# Fitting a minibinder to an ArsR family regulator

A protein surface that mixes oily and charged side chains poses a chemical problem. A binder has to cover the nonpolar parts while leaving the charges either paired or in water. Our site was such a surface, largely helical, on a DNA-binding ArsR family transcriptional regulator from Phyllobacterium. The structures and outcomes that follow are a model's predictions, plausible but never measured.

The target sequence was: MSETEFFKALADPTRRAVFERLADGEMNATDLRQGFDLSQPAMSQHLAVLRTAGLIAEQKHGRNVLYRINPDGVARIHQWLSRYNAFWPSRVDDLKQLLKEMDQ

The starting binder, with two helices and 80 residues, was: MSLKEEFKEKLKELEKLIKFLKKIQKKIDDFLEDEDKNNKDTVEIMFDAVEYMKKAKKFEKESDKAIKIYKEMKKKKKKN

A script chose the substitutions, all in the binder. Each variant was built on and compared with the incumbent, the best design up to that point.

## Helix 1 and the flanks of the site

Swapped into the starting design, L32Y/M53N/D64W was predicted to leave binding about the same. On helix 1, the tyrosine kept the leucine's contacts with the target's A75 and H78 but lost V74. On helix 2, N53 traded the target's E3 and F6 for W80 while retaining F7, and W64 gave up a salt bridge to the target's R91. The starting design remained the incumbent.

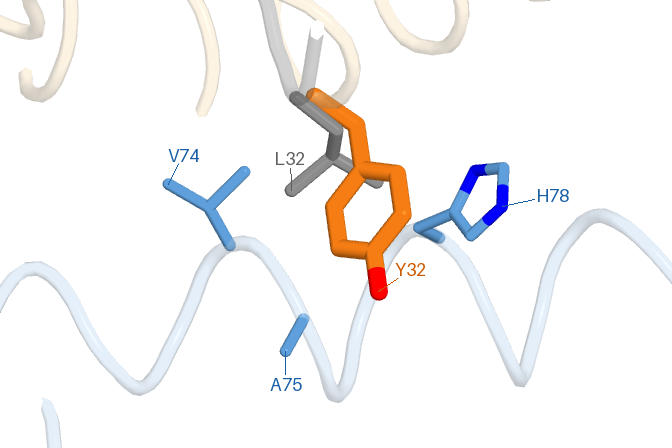
L32Y beside the target's V74, A75 and H78, with the old side chain gray, the new one orange and target residues blue. Dashes in these pictures mark polar contacts in a single prediction; the description keeps to bonds found in a majority of the models.

In the presence of E15Q, predicted binding appeared unaffected. The helix 1 glutamate had paired with the target's K96, whereas the neutral glutamine only grazed K96 and V92. That ion pair was probably worth little, as is common where water competes for the charges. The substitution was not kept.

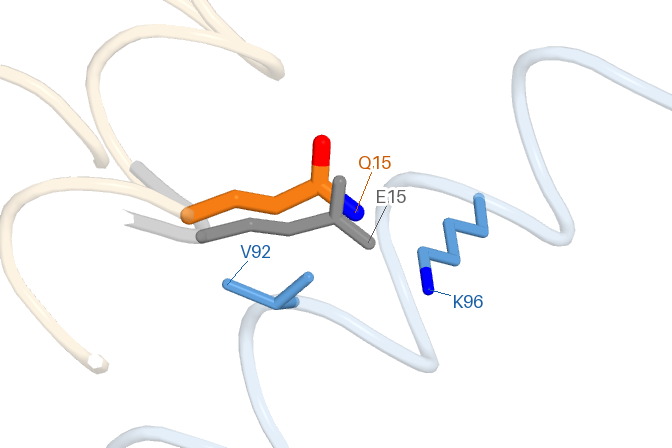
E15Q near the target's V92 and K96.

Following L32I, the modelled complex was about equally stable. The branched isomer still rested against the target's V74 and H78, though it lost A75. This position seemed to accept more than one hydrophobic shape, and the leucine stayed.

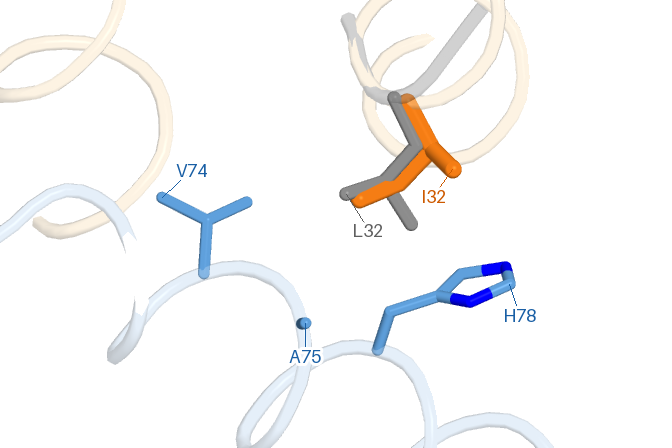
L32I with the target's V74, A75 and H78.

F31A/Y52R/Y70F probably left the binder holding the target just as tightly. Alanine removed a ring from the target's V74. On helix 2, R52 lay along the target's L81 and W88 without the tyrosine's hydrogen bond to W88, and F70 kept the target's L98 and M102 but could no longer hydrogen-bond to E101. New contacts elsewhere, including a salt bridge from binder K40 to target D24, may have compensated. None of the three was retained.

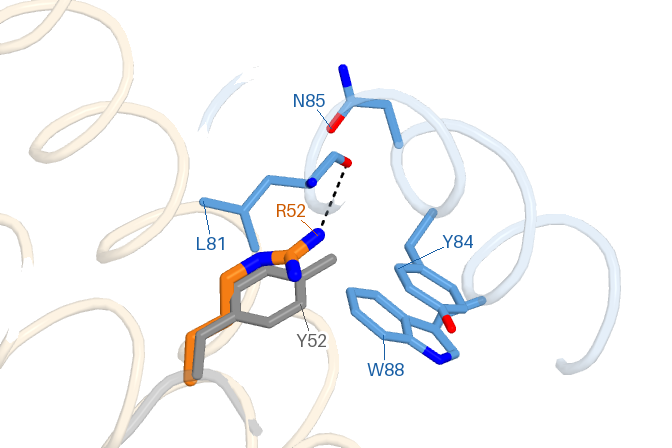
Y52R among the target's L81, Y84, N85 and W88.

## Helix 2 against the target's F19 and R91

With V43Y/F47Q/D64W, predicted binding suffered. The binder's F47 had covered the target's L10, R16, F19 and E20, but glutamine merely brushed R16. Y43 kept the valine's contacts with the target's F19, E20 and A23 while losing I69, and W64 again found no lasting partner. Since D64W had been tolerated in another combination, suspicion fell on positions 43 and 47, particularly the loss of a large nonpolar ring. The variant was discarded.

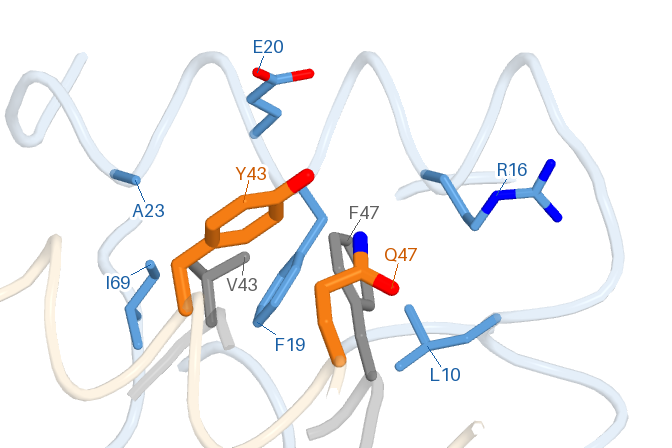
V43Y and F47Q facing the target's L10, R16, F19, E20, A23 and I69.

Introduced into the incumbent, D64S did not appreciably alter predicted binding. The short, neutral serine lost the salt bridge to the target's R91 and made nothing in its place. Tested alone, this ion pair looked dispensable, although the incumbent kept its aspartate.

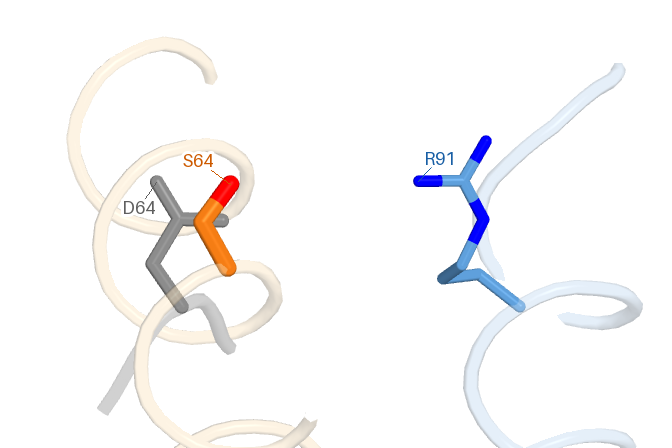
D64S opposite the target's R91.

In the presence of V43N/V50S/K57F, predicted binding appeared greatly diminished. N43 withdrew from the target's F19 and E20 and only skimmed A23 and I69. S50 left the valine's partners, the target's F6 and L10, for F19 and a hydrogen bond with E20. F57 reached the target's F7, L10 and A11, where lysine had made no consistent contact.

The binder had evidently shifted. Polar groups are costly to bury against hydrocarbon, so replacing both valines was a plausible cause, but the phenylalanine might also have drawn the helix out of place. All three were dropped.

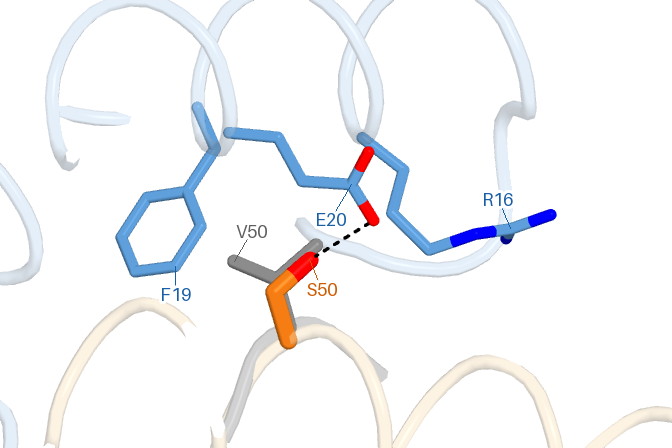
V50S near the target's R16, F19 and E20, with the old binder laid onto the new pose.

## The target's F7 patch and the periphery

Following K40R/M53F/E60R, the complex was computed to be about as stable as before. R40 formed a salt bridge with the target's D24, where lysine had only brushed A23. F53 retained the target's F7 and exchanged E3 and F6 for Y84, while R60 lost the glutamate's faint touch on the target's W88. The new ion pair came with no net benefit, and the incumbent stood.

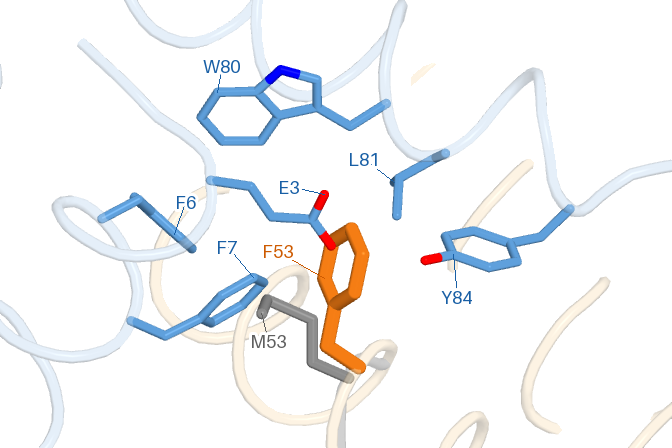
M53F amid the target's E3, F6, F7, W80, L81 and Y84.

K8R/F31Y/I45M probably left the binder attached about as firmly. R8 lay against the target's L99 as lysine had, and Y31 preserved the ring contact with the target's V74. M45 lost the isoleucine's hold on that same valine, apparently an affordable loss. This set was also left behind.

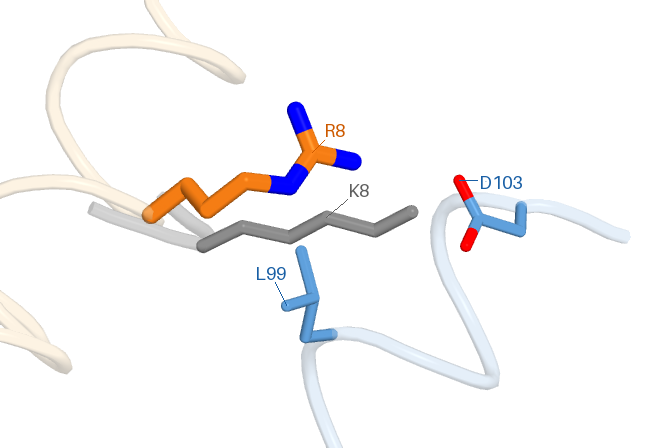
K8R near the target's L99 and D103.

As for M53F alone, predicted binding was essentially unaffected. This time the ring kept the methionine's contacts with the target's E3, F6 and F7 and added W80 and L81. The contacts did not explain why the wider reach brought no gain, and methionine stayed.

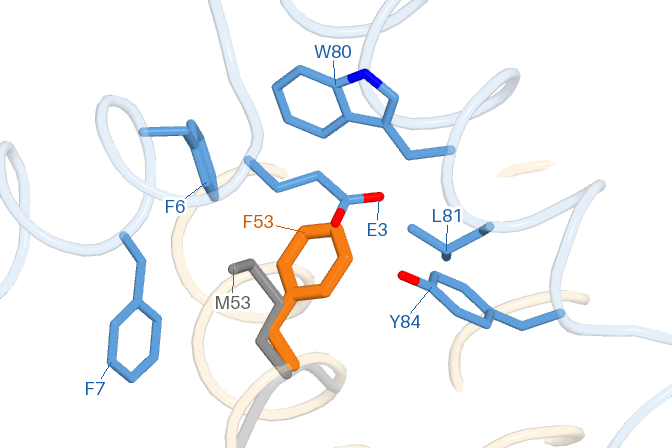
M53F alone, with the target's E3, F6, F7, W80, L81 and Y84.

## Around the target's W88 and C-terminal helix

Swapped into the incumbent, E60F boosted predicted binding. The helix 2 glutamate had scarcely reached the target's W88, whereas phenylalanine nestled against F87, W88 and R91. A ring can cover both aromatic neighbours and the flank of an arginine, which probably made an underused position productive. This variant became the incumbent.

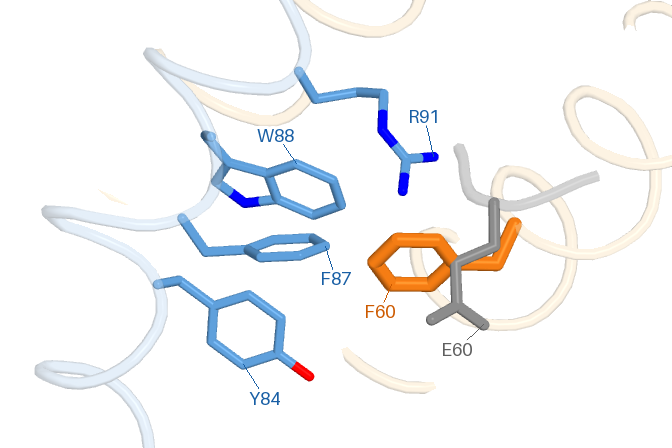
E60F beside the target's Y84, F87, W88 and R91.

In the presence of F7Y/K8E/I28A, all on helix 1, modelled binding appeared unchanged. Y7 kept the target's L98, L99 and M102 but lost L95. E8 still leaned on the target's L99 despite the reversed charge, suggesting that the side chain's carbon stem supplied that contact. A28 held the target's H78 and released V74. These substitutions were not carried forward.

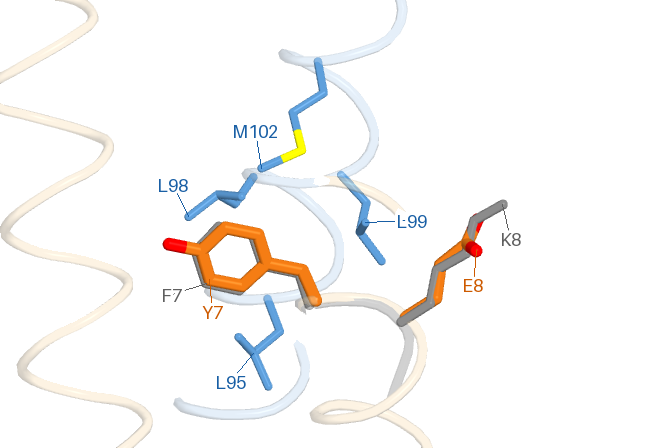
F7Y and K8E along the target's L95, L98, L99 and M102.

Following Q25L/N39P/Y52F, the complex was predicted to be more stable. In the incumbent, binder Q25 had hydrogen-bonded to the target's N85; leucine instead settled against H78. P39 kept the asparagine's contacts with the target's A23 and I69, near the start of helix 2, where proline's rigid backbone is readily accommodated. F52 retained the target's L81, Y84 and W88 while shedding the hydrogen bond to W88.

Less polar side chains may have suited these surfaces, but no single substitution could be credited. All three joined F60 in the new incumbent.

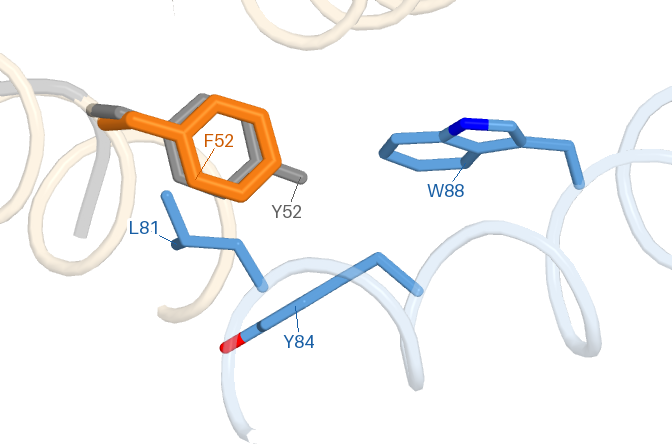
Y52F against the target's L81, Y84 and W88.

## The target's V74 to R91 stretch

M46A probably left the binder gripping the target about as tightly. The helix 2 methionine had reached the target's F6, F19, L55, G73 and I77, and alanine kept only F6 and F19. Fresh contacts, such as binder I28 with target I77 and binder T42 with target V74, may have made up the difference. The incumbent kept methionine.

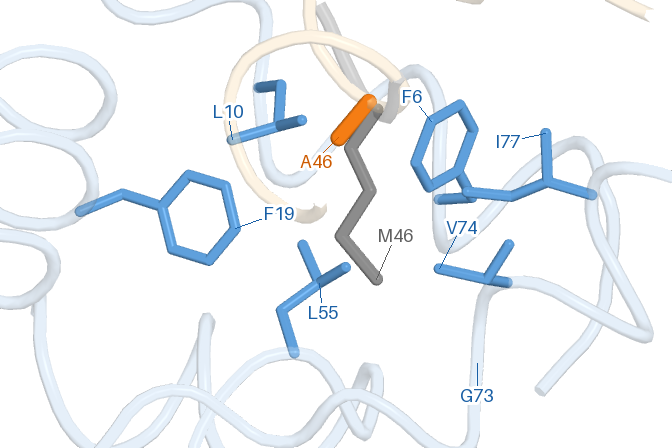
M46A surrounded by the target's F6, L10, F19, L55, G73, V74 and I77.

For I28A on its own, predicted binding was again little affected. Alanine still met the target's H78, and binder L32 picked up the V74 contact that isoleucine had relinquished. A neighbour thus seemed able to cover for the smaller side chain. The substitution was not adopted.

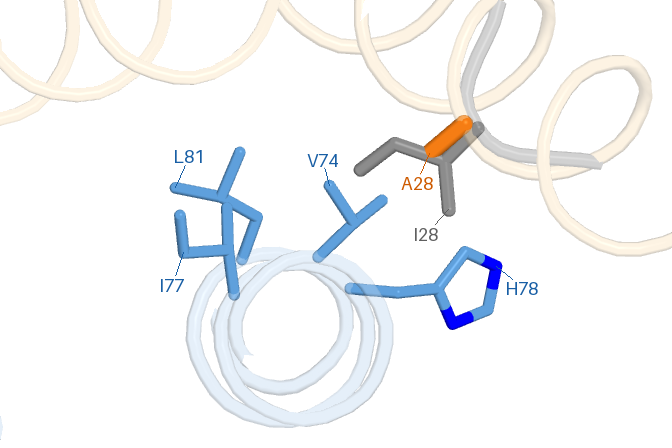
I28A near the target's V74, I77, H78 and L81.

Placed in the incumbent, L25Q/F60E/D64E did not noticeably change predicted binding, although it reversed two accepted substitutions. Q25 left the target's H78 and regained its hydrogen bond to N85. Where F60 had covered the target's Y84, W88 and R91, E60 now touched F87, hydrogen-bonded to W88 and formed a salt bridge with R91, which E64 had let go. Glutamate may have been better placed in this setting than in the starting design, so the ring's advantage seemed to depend on context. The incumbent was retained.

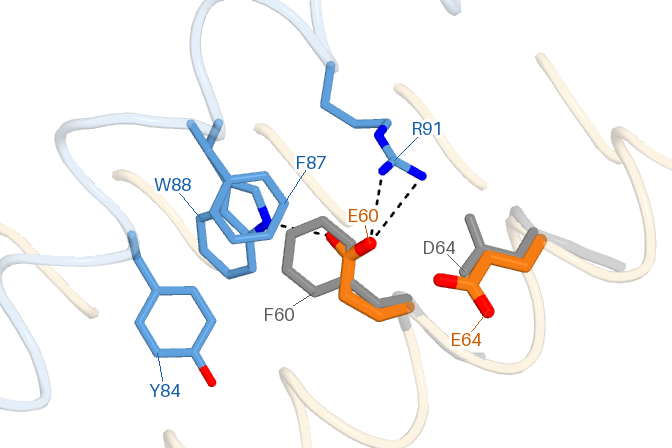
F60E and D64E with the target's Y84, F87, W88 and R91.

## The assembled interface

The best design overall carried Q25L/N39P/Y52F/E60F. It was predicted to bind far better than the start, and its interface was modelled with confidence.

Its sequence was: MSLKEEFKEKLKELEKLIKFLKKILKKIDDFLEDEDKNPKDTVEIMFDAVEFMKKAKKFFKESDKAIKIYKEMKKKKKKN

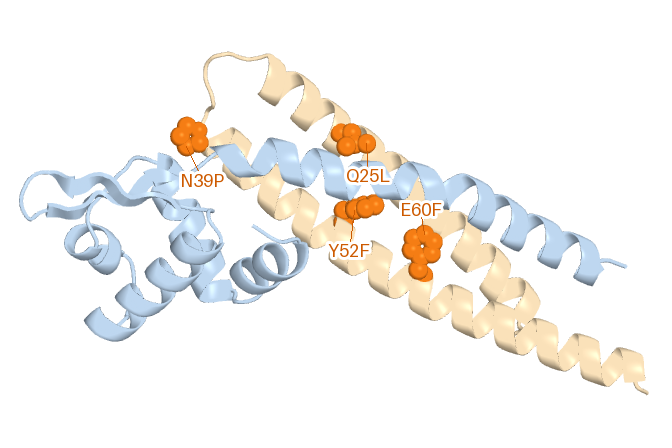
The final complex, with the target pale blue, the binder pale orange and side chains that differ from the start shown as orange spheres.

The predictions favored a binder whose helix 2 presented nonpolar side chains to the target's F6, L10 and F19 region: compact valines at 43 and 50, and phenylalanine at 47. Both variants that put polar residues among these positions fared worse, although the substitutions were never separated.

Around the target's Y84, W88 and R91, they favored phenylalanine at binder position 60, the only substitution to help on its own, though glutamate served in one combination. Phenylalanine at 52, leucine at 25 and proline at 39 were favored as a group. Hydrophobic binder residues F7, L11 and Y70 covered the target's C-terminal helix, while positions 28, 32, 46 and 53 tolerated changes in size or shape.

For this target, then, the predictions favored keeping the nonpolar face of helix 2 and reaching the aromatic patch at the target's W88. They argued against relying on individual salt bridges, such as those from binder positions 15 and 64, and above all against making the cluster at 43, 47 and 50 polar.